Client: The target is phospholipase A2 from Iguania: MTNKIALFEYTSYGCHCGLGGRGQPRDATDRCCFTHDCCYGKLKDCKTTTDKYKYTIKDGVITCGEGTSCEKQICECDKAAALCFKDNLKTYDEKYRFYLDTQCNEKPPSC

The starting minibinder is: QPFFLFHGNNLYIRLPGNDGKHFEVSVSLDDELSSVREELLRLFYNYVKSKGVPLKLYYEFEREAHKMNTVRDLVKVFFKYVEKVEKLQ

This is the structural model for those sequences.
Amino acid sequence: MTNKIALFEYTSYGCHCGLGGRGQPRDATDRCCFTHDCCYGKLKDCKTTTDKYKYTIKDGVITCGEGTSCEKQICECDKAAALCFKDNLKTYDEKYRFYLDTQCNEKPPSC
Amino acid sequence: QPFFLFHGNNLYIRLPGNDGKHFEVSVSLDDELSSVREELLRLFYNYVKSKGVPLKLYYEFEREAHKMNTVRDLVKVFFKYVEKVEKLQ
């Protein structure tokens, strides 16, 4: 697996990757982020950004470790997003990096 | 090196300098746009100065930051310029 996931490759991609989100996802990678946002949204009363979780990576396979119910579910959300990004690298498009919200005015899909 | 932590509408930013300094700020999509712009401009100036890269990057960021009409777009431009600094390292 390439180490192409630089700090900035997904922090401001499309309409849903990064801080917040609005509008329709632009492509498959952006849909990964939309799905990740939805995943976090299902975790009632969890501290999704501050609660730390345990995981291991072996032969490119991510395994979520022991922890509270919240920690395990947060880990599964992040694992799914990581796999989604990997599965869609072939359609990753540089034009969606640092993508401004002026193009993100549609009604967002339902989770 | 740079560290970003996302939580809902909130973003924590930590940028390392070359002299052991760290520059930190927390911003939110719910914050006043002018206030976030001021904080990010100050943070980026200190970061550029500490890293020893050309100040022209600060002035370019400043110019683009004043064109942004939302906190979200302002943050996107900020990430673009932090990446530019990191690529020079």

Consultant: The structures and the effect of every edit are computed predictions, not measurements.

Client: What happens with P2F and F4I in the binder?

Consultant: P2 rests on target L7, and F4 on target L7 and F8. The variant comes out about level, so the starting design stays. F2 adds a contact with target K4, while I4 loses F8 and binder F79 picks it up. These changes may offset one another.

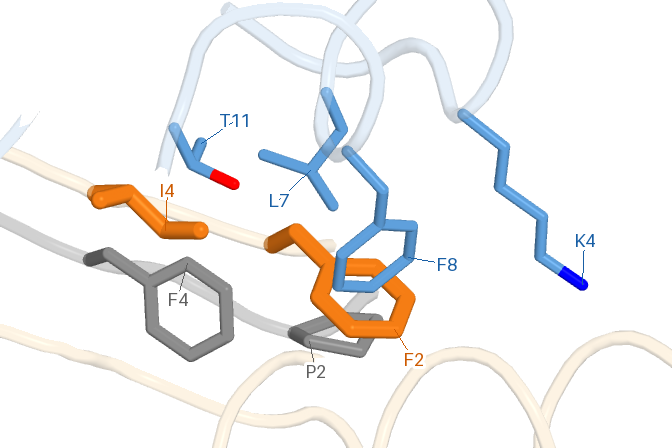
P2F and F4I near target K4, L7 and F8, with old side chains gray, new ones orange and target residues blue. Only one of the repeated predictions is pictured each time, with dashes for its possible hydrogen bonds; some don't hold up in repeat predictions, and the text doesn't count them.

Client: How about F4L with F79Y?

Consultant: Besides F4, this changes F79, which lies in the binder's third helix against target T11 and F98. The pair falls behind in the prediction and is dropped. No reliable pose emerges; perhaps tyrosine's hydroxyl suits this largely nonpolar spot poorly.

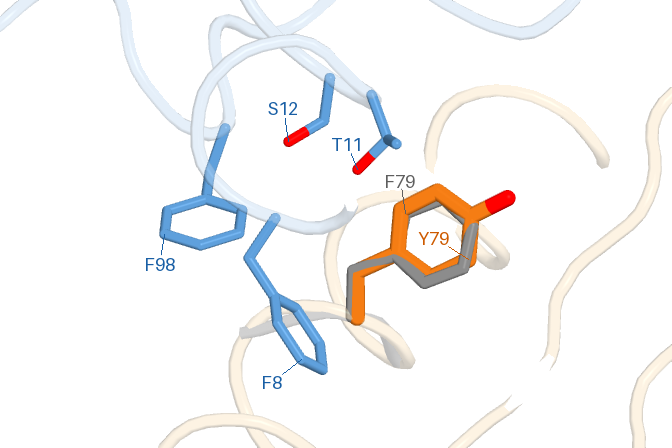
F79Y beside target F8, T11, S12 and F98.

Client: And D73N with V82L?

Consultant: D73 touches target L100 and hydrogen-bonds to the backbone of target D101, close to its negative side chain. V82 meets target F8. This comes out ahead and becomes the best design so far. N73 keeps the backbone bond and adds another to D101, while L82 stays on F8. Binder K76 trades its D101 salt bridge for a bond to the backbone of target G14. Removing repulsion plausibly helps, though the larger leucine may contribute.

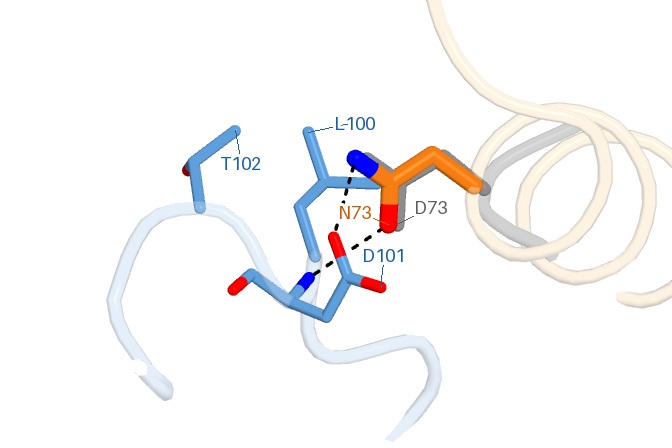
D73N beside target L100, D101 and T102.

Client: What do L82M and Q89F do?

Consultant: L82 sits on target F8, and Q89 only grazes target K4. The variant trails the best design so far and is set aside. Both new residues keep those contacts, while binder F4 loses target T11, which leaves the cause unclear.

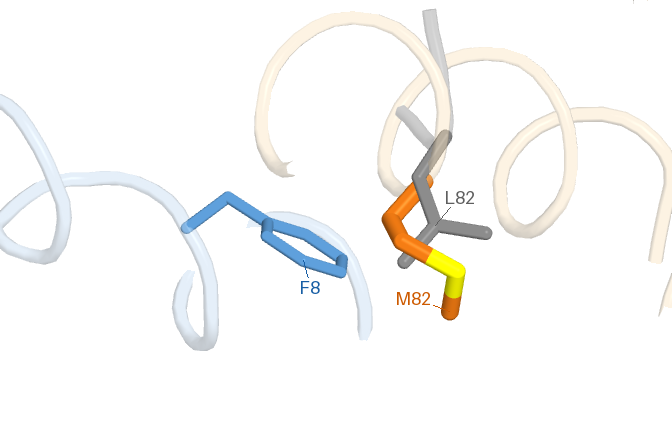
L82M beside target F8.

Client: What about N73D with L82I?

Consultant: N73 bonds to target D101, and L82 touches target F8. The prediction puts this behind, so both stay. Aspartate again places two negative charges together, a likely cost even though binder K76 regains its salt bridge. I82 still reaches F8, but binder F4 and F6 lose target T11.

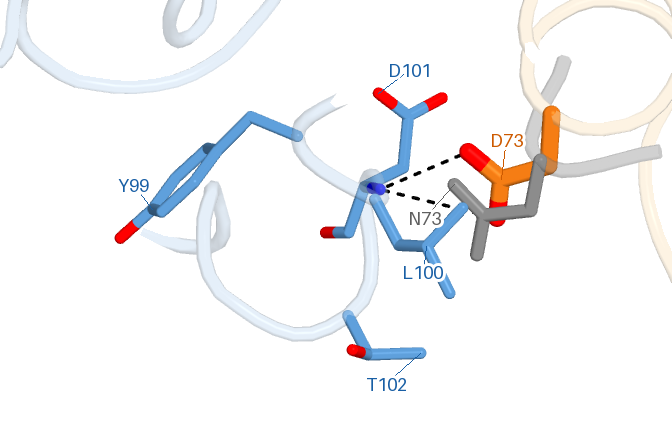
N73D near target Y99, L100, D101 and T102.

Client: Suppose the edits are F79Y and E83D?

Consultant: F79 contacts target F8, T11 and F98. E83 lies against both of those rings and forms a salt bridge with target R97. This lands far behind and is discarded. There is no dependable pose to inspect, but shorter aspartate may struggle to reach R97, adding to any cost of the tyrosine.

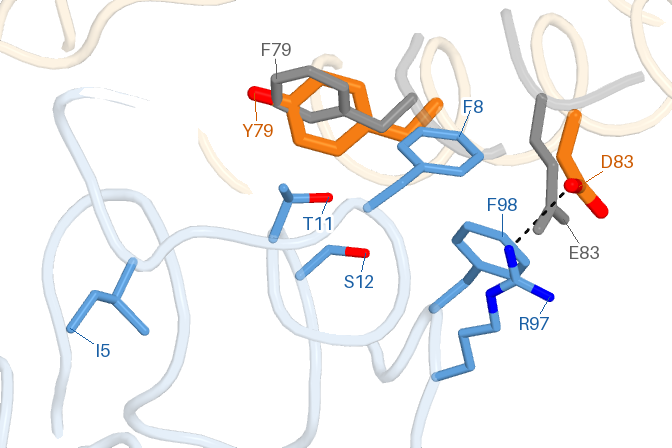
F79Y and E83D among target F8, T11, R97 and F98.

Client: How do K76E and E86D fare?

Consultant: K76 touches target S12, Y99 and L100 and bonds to the backbone of G14 and Y99. E86 touches target F8. The pair comes out far behind and is not kept. Its placement is uncertain, but glutamate cannot donate lysine's hydrogen bonds and might be repelled by target D101.

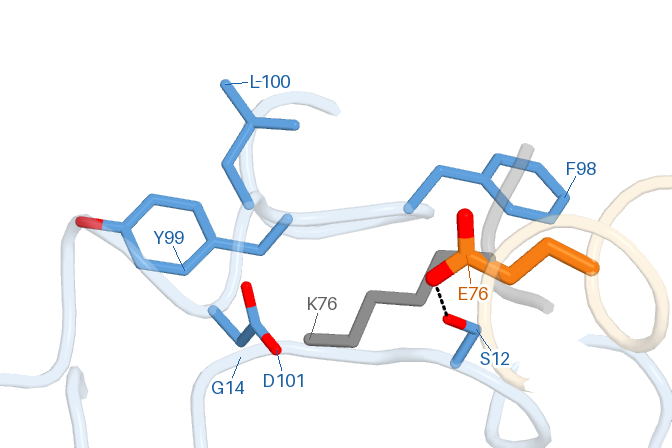
K76E near target S12, G14, Y99 and D101.

Client: And L82I with K87L?

Consultant: L82 leans on target F8, while K87 has no consistent partner. This round ends behind, so neither edit is retained. Neither new residue holds a steady contact, and binder F79 also loses F8. Isoleucine, which branches nearer the backbone, may fit here less well than leucine.

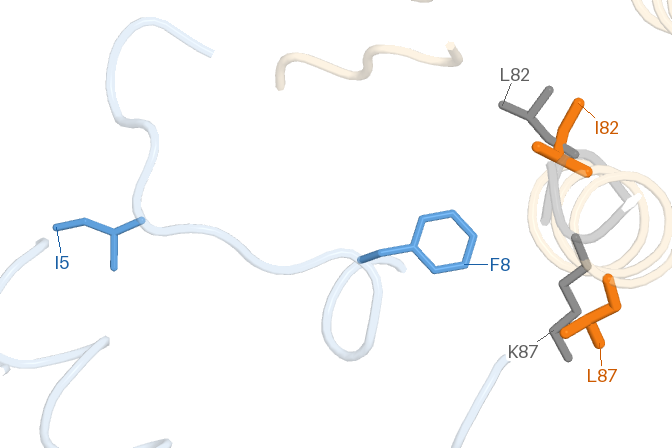
L82I and K87L near target I5 and F8.

Client: What comes of H7L and K80R?

Consultant: H7 touches and hydrogen-bonds to target T49, and K80 lies against target F98. The prediction places the variant far behind, and it is dropped. Without a trustworthy pose, the loss of histidine's polar ring cannot be separated from the effect of a bulkier arginine.

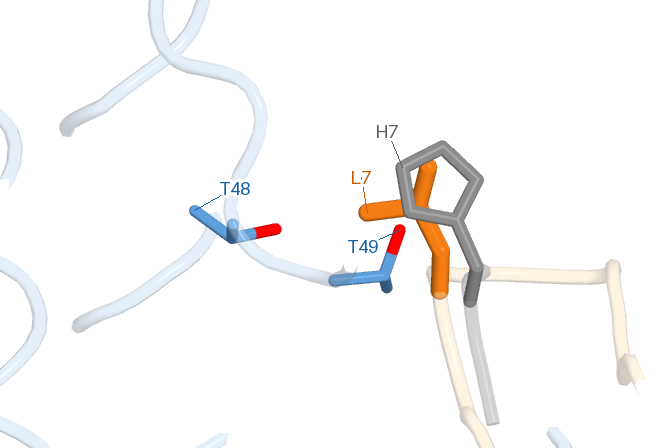
H7L beside target T48 and T49.

Client: How about L11A with F79L?

Consultant: L11, in the binder's first strand, meets target L19, and F79 meets target F8, T11 and F98. The result is roughly a tie, leaving the best design so far unchanged. A11 only brushes L19, and L79 keeps T11 and F98, suggesting that an aromatic ring is dispensable at 79.

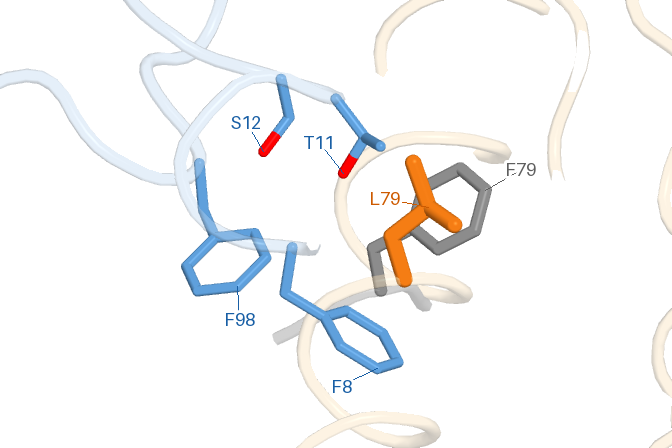
F79L beside target F8, T11, S12 and F98.

Client: What about F6L and L11I?

Consultant: F6, in a binder loop, covers target T11, G18 and L19, and L11 also touches L19. These come out behind and are left out. L6 loses T11 while I11 keeps L19, but the contacts do not establish which edit is responsible.

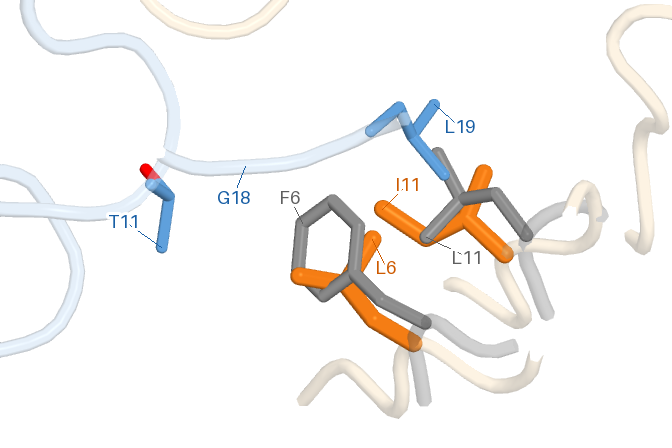
F6L and L11I near target T11, G18 and L19.

Client: And N9K with K76Y?

Consultant: N9 hardly reaches target L19. K76 lies against target S12, Y99 and L100, bonding to the backbone of G14 and Y99. The pair moves ahead in the prediction, and both are carried forward. K9 remains peripheral. Y76 settles against target S12, F98 and Y99 and bonds to the backbone of C17, while binder R72 takes over the G14 and Y99 bonds. Adding a ring while keeping those backbone partners satisfied is the likeliest benefit.

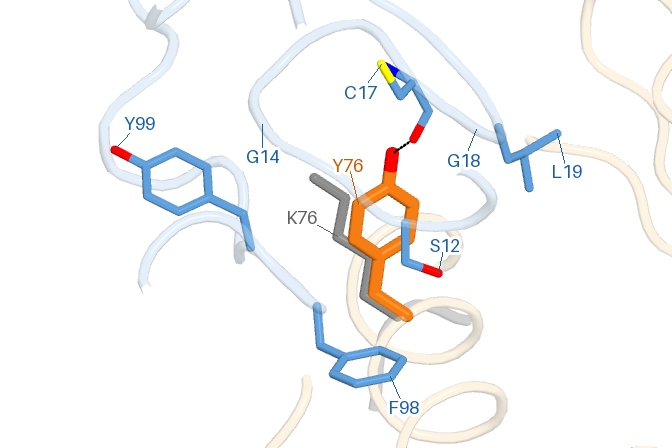
K76Y among target S12, G14, C17, F98 and Y99.

Client: What happens with N73I and E86F?

Consultant: N73 touches target L100 and bonds to D101, and E86 rests on target F8. This falls far behind the best design so far and is discarded. No convincing pose is found. Isoleucine's side chain cannot hydrogen-bond, which may matter, though the bulk of F86 could too.

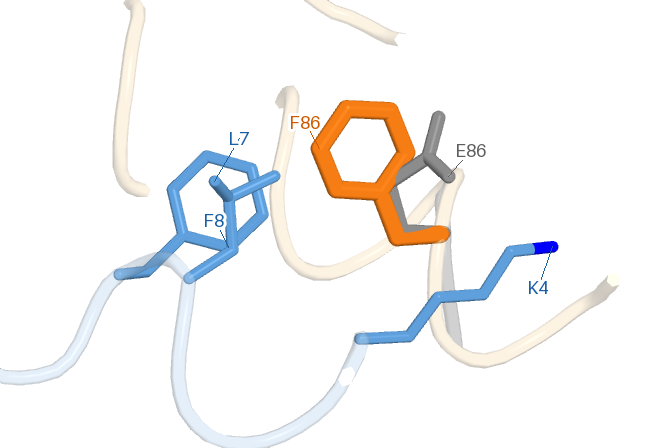
E86F, laid onto the earlier design's pose, near target K4, L7 and F8.

Client: How do K9I and F79S do?

Consultant: K9 just skims target L19, whereas F79 sits against target F8, T11 and F98. They come out far behind, and neither is kept. The arrangement is unresolved, but small, polar serine would probably leave those target rings poorly covered.

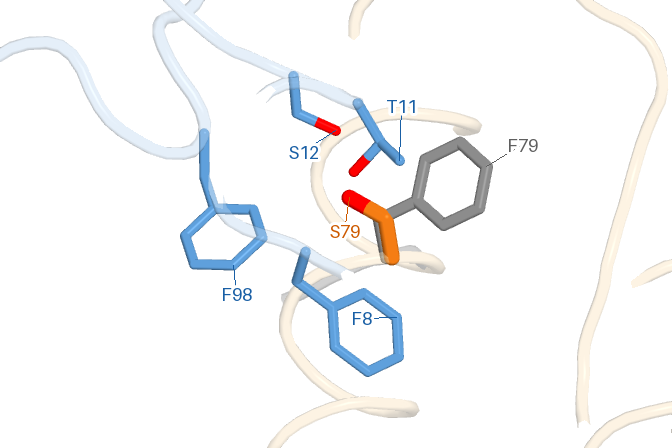
F79S, laid onto the earlier design's pose, near target F8, T11 and F98.

Client: What about F79L with L82F?

Consultant: Both old residues touch target F8, and F79 also reaches target T11 and F98. The prediction puts this ahead, making it the best design so far. L79 contacts F8 and F98, F82 contacts F8, and binder Y76 gains a bond to the backbone of target L19. Binder F4, L5 and E86 shed contacts. Since F79L was in an earlier tie, the ring at 82 may be what helps, perhaps using room that leucine frees.

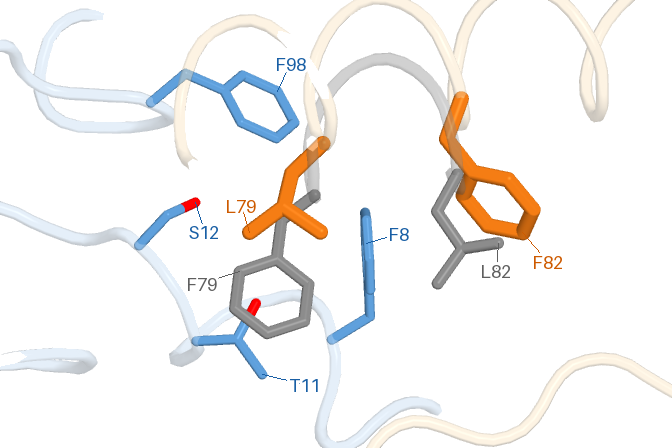
F79L and L82F beside target F8, T11 and F98.

Client: And F6N with L11A?

Consultant: F6 touches target T11 and L19, and L11 touches L19 too. This comes out ahead, and both edits stay. N6 scarcely meets L19, A11 still contacts it, and binder Y76 now lies against it as well, while binder H7 loses its bond to target T49. Smaller side chains may let L19 settle against the tyrosine, although the contacts do not fully explain why this pair succeeds where F6L with L11I does not.

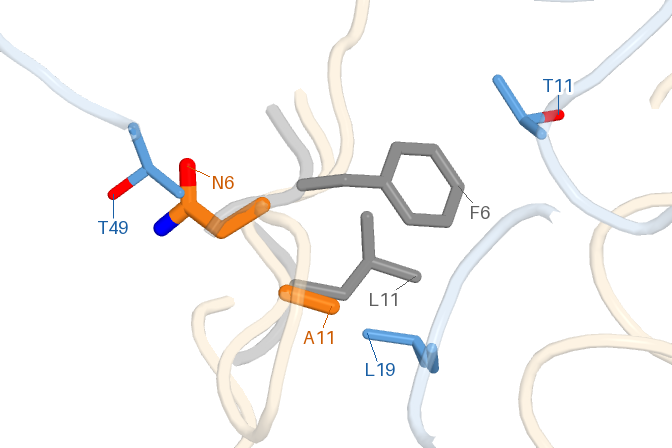
F6N and L11A near target T11, L19 and T49.

Client: Which design is best overall?

Consultant: That one, which finishes far ahead of the start in the prediction, with a confidently modelled interface. It carries F6N, N9K, L11A, D73N, K76Y, F79L and V82F: QPFFLNHGKNAYIRLPGNDGKHFEVSVSLDDELSSVREELLRLFYNYVKSKGVPLKLYYEFEREAHKMNTVRNLVYVFLKYFEKVEKLQ

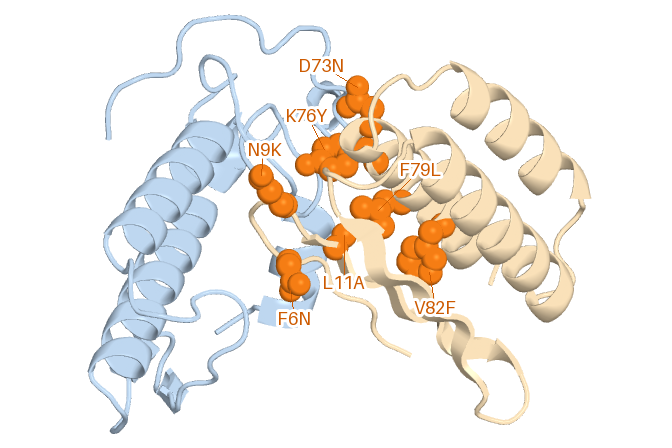
The whole final complex, with the target pale blue, the binder pale orange and side chains that differ from the start as orange spheres.

Client: So what does this target want from a binder?

Consultant: The predictions favor an interface carried by the binder's third helix. At one end, binder R72 forms a salt bridge with target D101 and bonds to the target's loop backbone, while neutral N73 hydrogen-bonds to D101. In the middle, binder Y76 combines ring packing with bonds to the backbone of target C17 and L19, and binder A11, L29 and V75 give L19 nonpolar neighbors. At the other end, binder L79 and K80 cover target F98, binder F82 covers target F8, and binder E83 touches both rings while pairing with target R97.

The predictions disfavor designs with an acid at binder position 73 or 76, isoleucine at 73 or 82, tyrosine or serine at 79, or a shortened acid at 83, and H7L with K80R also fares badly. Because the edits come in pairs, each single-position preference is an inference. Together they point to hydrogen-bond donors near target D101, nonpolar side chains over target F8 and F98, and little need for bulk at binder positions 6 and 11.